Designing a minibinder against a flavin reductase-like protein

The target was a flavin reductase-like domain-containing protein from Phycisphaeraceae.

Target sequence: MSSILERVPWATWVMTAAHDGQRSGMIVRWVQRCANEPMLISVAVKKCHSLEPLIRDSRGFALNLIDESDRLLLKKFDTYRAPDEHGDPFDALEVSTWATGSPILRRARAAFDCEVVRHLDLEADCELFIGHVLEAKVVTPGG

Its site was a stretch of strands and loops, with nonpolar side chains lying among charged ones. The binder was a 74-residue miniprotein.

Starting design: GARWQIFAFEADPDEEEDGEPVLYLIEFINLDEPLTEDEALARAREVFDEYRARSENPIVVILANAGGIFTLAN

A model of the two together, with the target as the first chain:
């Protein structure tokens, strides 16, 4: 299902999660509203990335809207980053949290903080999460 | 054309963070038809103007795709 998302050039996000002192994130592009009341969104997550266990265990995640010109964020959260990368990719970043404990990036234009409602294994290289948006706010007014 | 997303936010006049109003999401629009940048900006301007006409509070509209982010604000 992620290959369908790559055929539609939507916005770029850093999806983040945290649990028990561990945190992770990755670039995702397929973020779509899929219901209005309650507001539900969908997002595909590449399997075998360290993010999935954190989302599962915390039952939450955040989506941080970024400008693709922010090369620092693109490098830190590149989906193809080697598994043995050093340290915490958030170390040089200003980070806060809202309702779920998932990292909110100060550099993001806006963020959605979400509680997991559904998790679907697609029998592919990714999984699909449906999130209930608990908070959605501008982070950096930009412009 | 590309596929665009629009996010509309409204300031809560009673909340501030770091000396700035807190802006809460009031609408999330998936634009289903492929649009050029000019067409998408026109659509985002319409959304912005509609909310500005109905609200005394600051409005921010973000228009985004894979290529970039545009912001309309009071």

Every structure here was computed, and every binding outcome was inferred from those structures rather than measured.

At the start, binder F7, F9, L25 and F28 covered nonpolar target residues, including W13, M39, L65 and F112. Binder L23 and L25 made backbone hydrogen bonds to target V138 and A136. Edits always refer to the binder, and each variant was compared with the working design, the best so far.

We began with I69E, which was predicted to be severely damaging. Binder I69, on a strand, had rested against target L65, I66, D67 and R109, and the variant had no reliable pose. A carboxylate probably sat poorly beside nonpolar residues and the acidic D67.

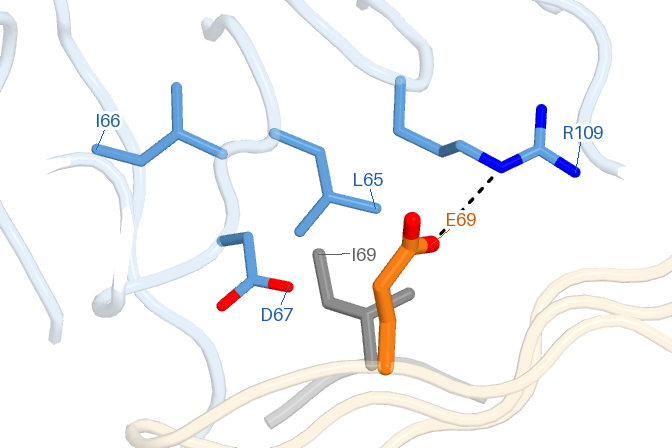
I69E near target L65, I66, D67 and R109, with the old side chain gray, the new one orange and target residues blue. These views use one predicted model apiece and draw its polar contacts as dashes; a bond that most other predictions lack is treated as absent in the text.

I69V was predicted to be tolerated. Valine lost target L65 and I66 but kept D67 and R109, suggesting that nonpolar character mattered more than reach. The working design kept isoleucine.

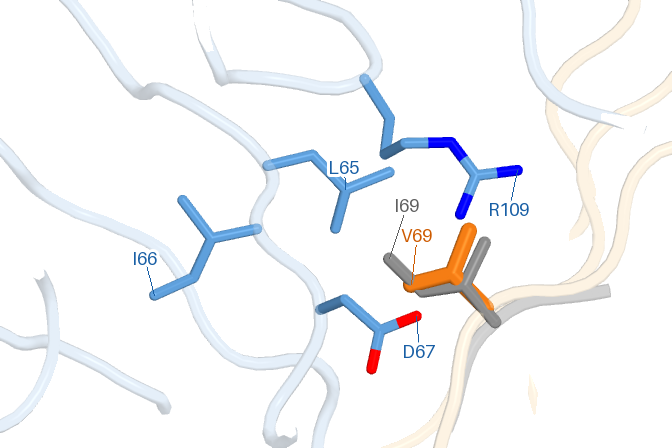
I69V beside target L65, I66, D67 and R109.

With Q5Y, the binder was predicted to bind worse. Tyrosine kept this strand position's contact with target W10 and its hydrogen bond to the backbone of V31, and added A11. Binder F28, however, lost target Q32, so the ring may have disturbed nearby packing.

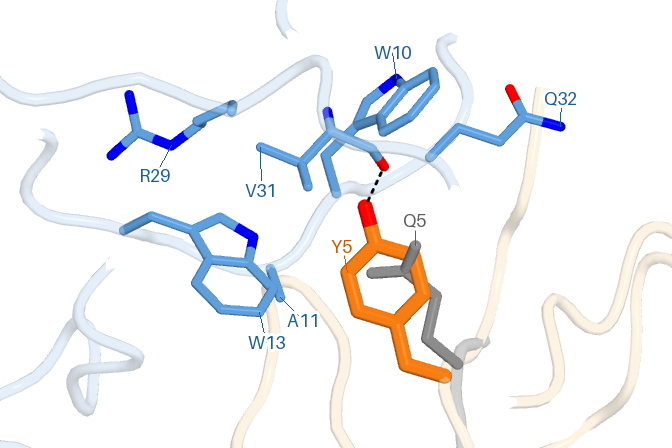
Q5Y among target W10, A11, V31 and Q32.

N30Q was predicted to be beneficial. Asparagine, on a binder strand, had touched target Q32 and hydrogen-bonded to the backbone of R33. Glutamine did both and also lay against R33, presumably because its extra methylene added reach while preserving the amide. This became the working design.

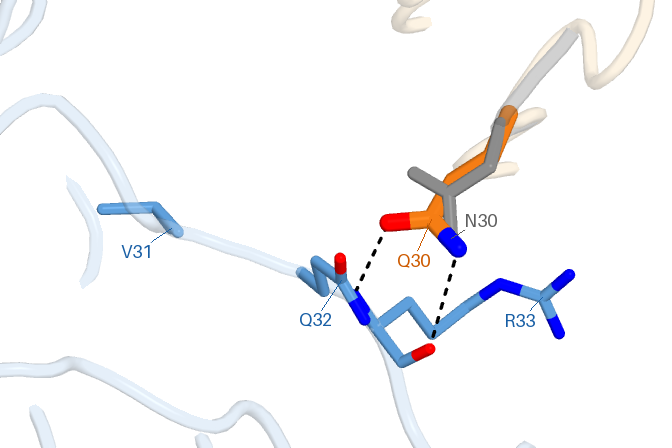
N30Q with target V31, Q32 and R33.

F7Y, L23H and Q30F together were predicted to be strongly deleterious. Positions 7 and 23 kept their partners, but phenylalanine at 30 lost both the packing and the hydrogen bond with target R33. Binder Q5 also lost its bond to target V31. These losses were plausible causes, though no edit was isolated.

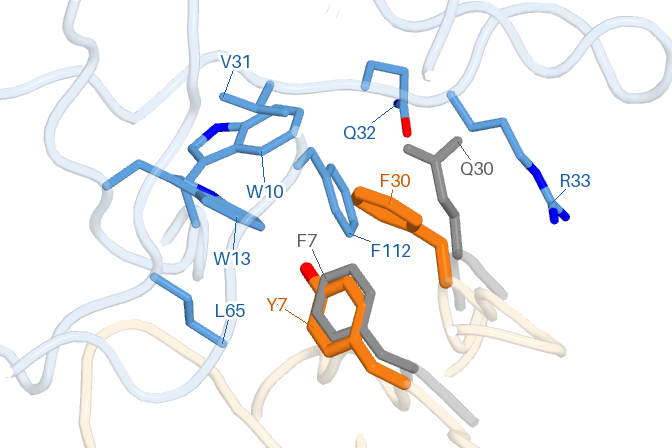
F7Y and Q30F near target W13, Q32, R33, L65 and F112.

The combination L23Y, N65S and A73K was predicted to bind better. Tyrosine kept leucine's packing and backbone bond with target V138. Binder S65 only grazed target W10 and A11, and K73 brushed G142. Elsewhere, binder I62 gained target R109, while binder E17 and V22 lost their hold on K137. The contacts did not clearly explain the gain, and all three edits were carried forward.

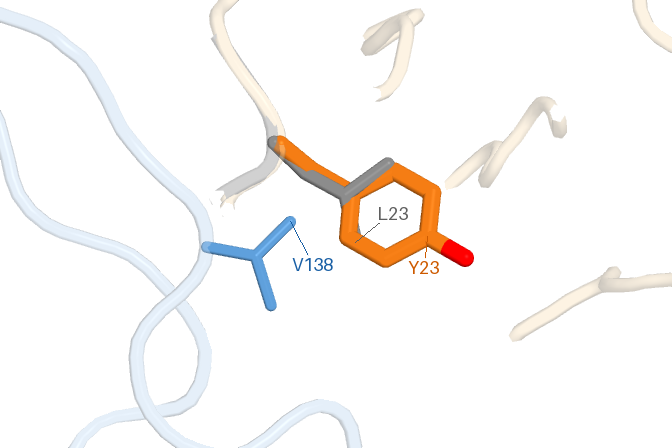
L23Y against target V138.

E27D, L31F and V60M were predicted to be neutral as a group. Binder D27 scarcely reached target R33, and position 31, in a loop, stayed off the target. Methionine at strand position 60 kept valine's contact with target V138 and added P141.

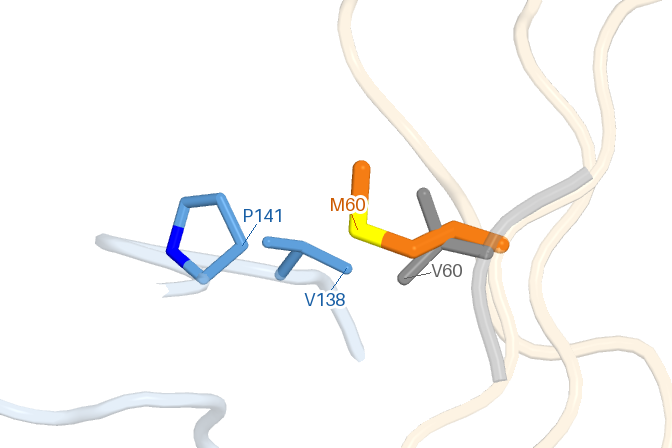
V60M with target V138 and P141.

V60M alone likewise left predicted binding about the same. The longer side chain again reached target P141, apparently to little effect, and it was not kept.

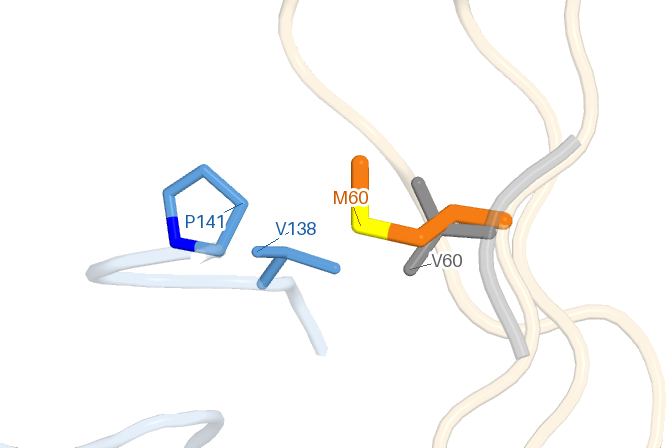
The single edit V60M beside target V138 and P141.

G68K made the binder less likely to bind, by the model. This strand glycine had made no lasting contact, and lysine only skimmed target D67, forming no salt bridge. Binder G67 even gained a backbone bond to target E68. The contacts left the decline unexplained, though glycine may have allowed a backbone shape that lysine resisted.

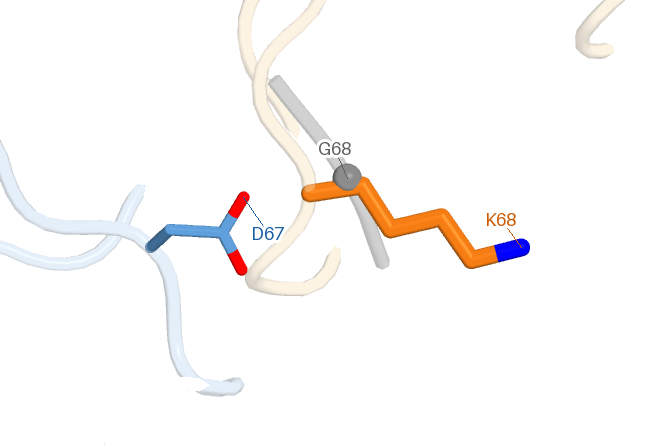
G68K near target D67.

Next came S65E, I69S and K73I, predicted to be highly damaging. Positions 65 and 73 had little contact before or after. Serine at 69 gave up target L65, I66 and R109 and hardly met D67, while binder F28 and A64 lost target M39 and L65, respectively. This fitted a need for a nonpolar residue at 69, without proving that edit responsible.

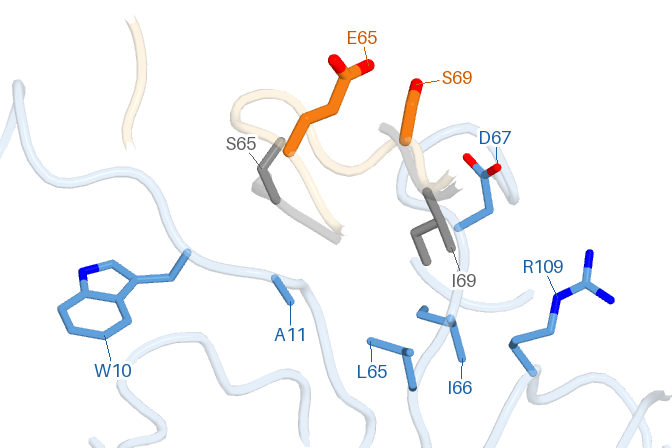
I69S and S65E near target W10, L65, I66, D67 and R109.

A variant carrying I62A, S65H and F70L was predicted to bind far worse. Alanine lost isoleucine's packing on target R109, leucine lost phenylalanine's faint touch on the same residue, and histidine remained marginal near target W10 and A11. Shrinking these strand residues may have uncovered the arginine's aliphatic stem or loosened the binder's own fold.

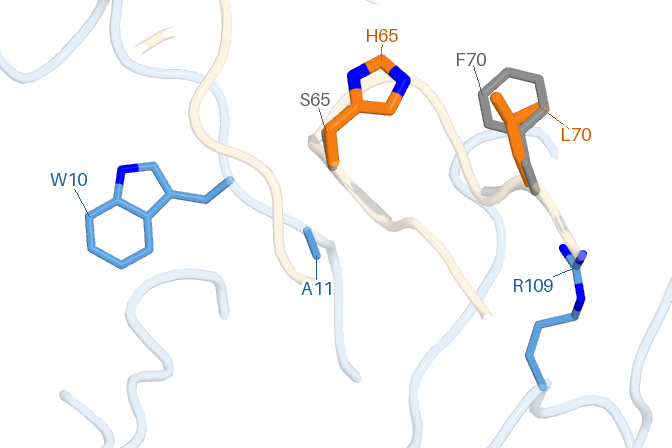
S65H and F70L near target W10, A11 and R109.

Y23L, L25W and A66L were predicted to be very deleterious, and no dependable pose emerged. Binder L25 had fitted against target M39, F112 and A136, and the loop residue A66 against target P9 and W10. Since leucine at 23 had served in earlier designs, crowding at 25 or 66 seemed the likelier cause.

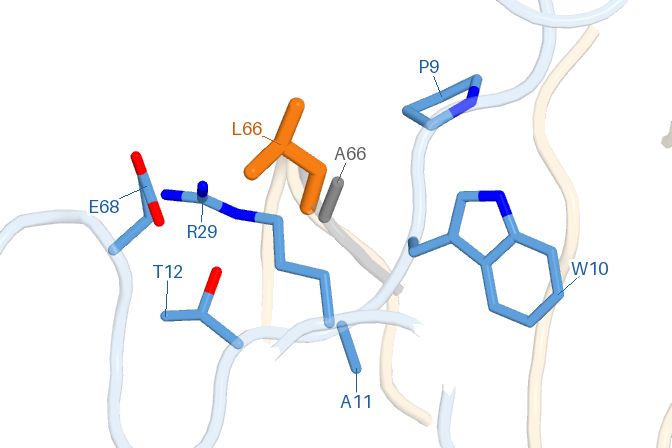
A66L among target P9, W10, A11 and T12.

F7L, V60M and L72F were predicted to be tolerated together. Leucine at strand position 7 kept target F112 but lost W13, and binder F28 lost target M39. Binder M60 again added target P141, and position 72 stayed clear. A smaller nonpolar residue thus seemed adequate at 7, at least in this company. None of the edits was retained.

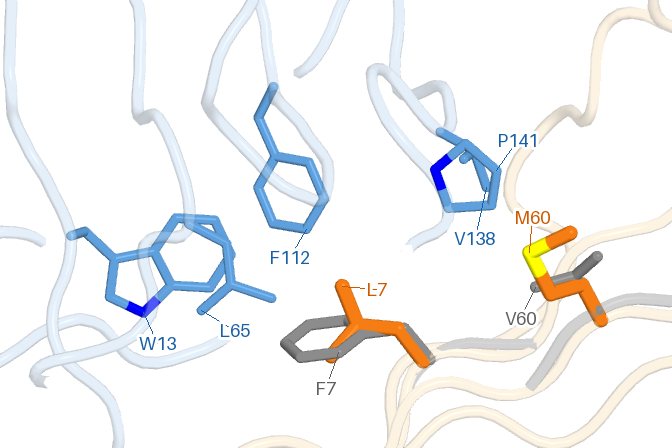
F7L and V60M with target W13, F112, V138 and P141.

With V22E, F28D and K73R, the binder was less likely to bind, by the model. Binder E22 formed a salt bridge with target K137, and R73 stayed peripheral. Aspartate at strand position 28 still touched target R33 but lost the backbone bond to it, along with the ring's packing on M39 and F112. Binder Q5 and Q30 lost their hydrogen bonds too. The new charge pair apparently could not make up for these losses.

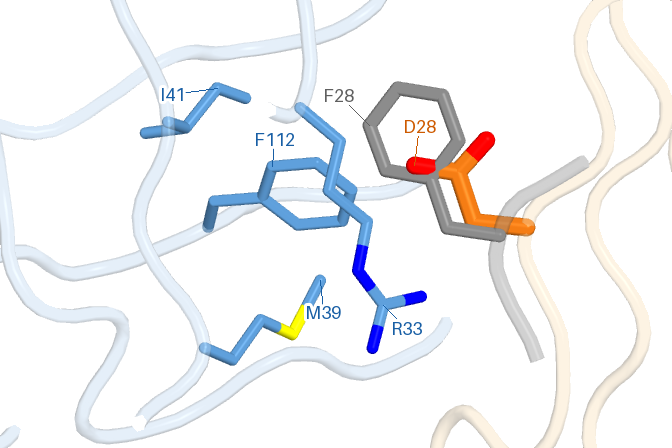
F28D beside target R33, M39, I41 and F112.

F7M, F9R and Q30K were predicted to be badly damaging, leaving no trustworthy pose. Binder F9, on a strand, had covered target A110, K137 and V138. Arginine there would bring positive charge toward K137, as lysine at 30 would toward target R33. Repulsion and lost packing were both possible explanations.

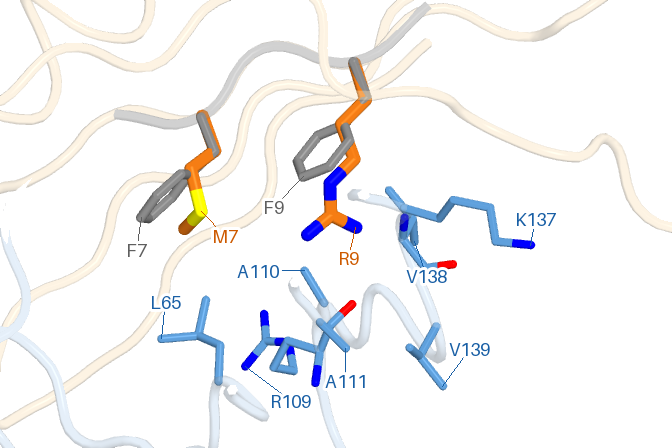
F9R and F7M laid onto the earlier design's pose, near target L65, R109, A110, K137 and V138.

For Q5Y, L25Y and A66W, the prediction was much worse binding. Binder Y5 spread over target P9, W10 and A11, and Y25 kept leucine's partners. Binder W66 lost target P9, and Q30 no longer packed on target R33. Q5Y had already been unfavorable alone, and the other large rings may have added strain.

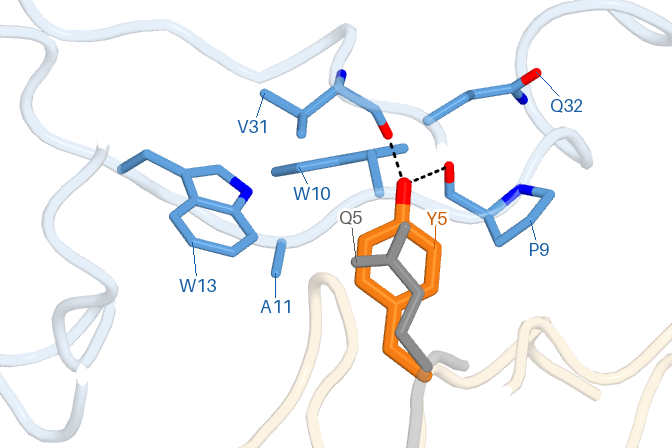
Q5Y among target P9, W10, A11 and V31.

L72F by itself was predicted to be neutral. Neither side chain at this strand position made a lasting contact with the target, which probably explained the indifference.

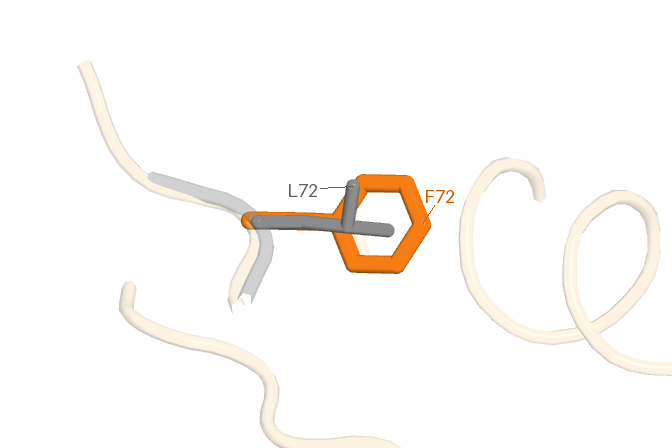
L72F, with no target residue close enough to draw.

Y24L was also predicted to be tolerated. Leucine lay against target K137 as tyrosine had, suggesting that this strand position did not need a ring. The working design was unchanged.

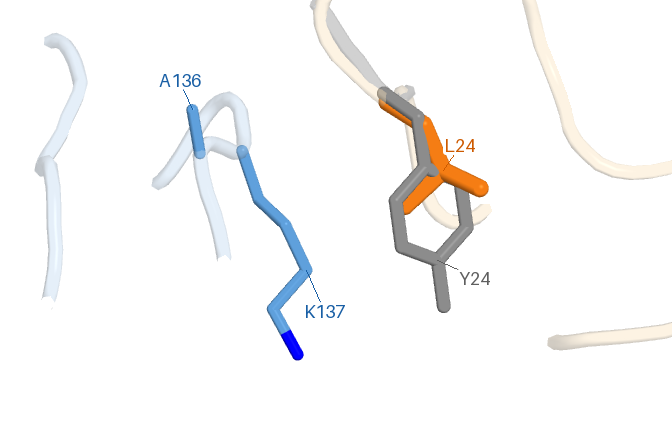
Y24L beside target A136 and K137.

The best design overall therefore carried L23Y, N30Q, N65S and A73K. It was predicted to bind far better than the start, with a confidently modelled interface.

Final design: GARWQIFAFEADPDEEEDGEPVYYLIEFIQLDEPLTEDEALARAREVFDEYRARSENPIVVILASAGGIFTLKN

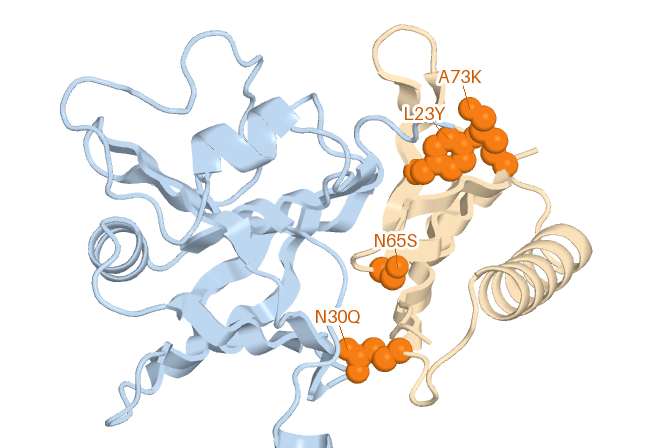
The final complex, with the target pale blue, the binder pale orange and side chains that differ from the start as orange spheres.

So what did this target want? The predictions favored nonpolar cover for its strands: binder F7 and L25 on target F112, F28 across target R33, M39 and F112, and F9 on target A110, K137 and V138. They also favored I62 against target R109, and isoleucine or valine at binder position 69.

Around that packing, the favored design held backbone bonds from binder Y23, L25 and A66 to target V138, A136 and W10, and a salt bridge from binder D18 to target R106. Glutamine suited binder positions 5 and 30, where it bonded to the backbone of target V31 and R33. Positions 24, 60 and 72 accepted other nonpolar residues.

The predictions argued against glutamate at 69, tyrosine at 5 and lysine at 68. Less certainly, because the edits came in groups, they disfavored serine at 69, charge at 9, 28 or 30, a ring at 30, a smaller residue at 62, and extra bulk at 25 or 66.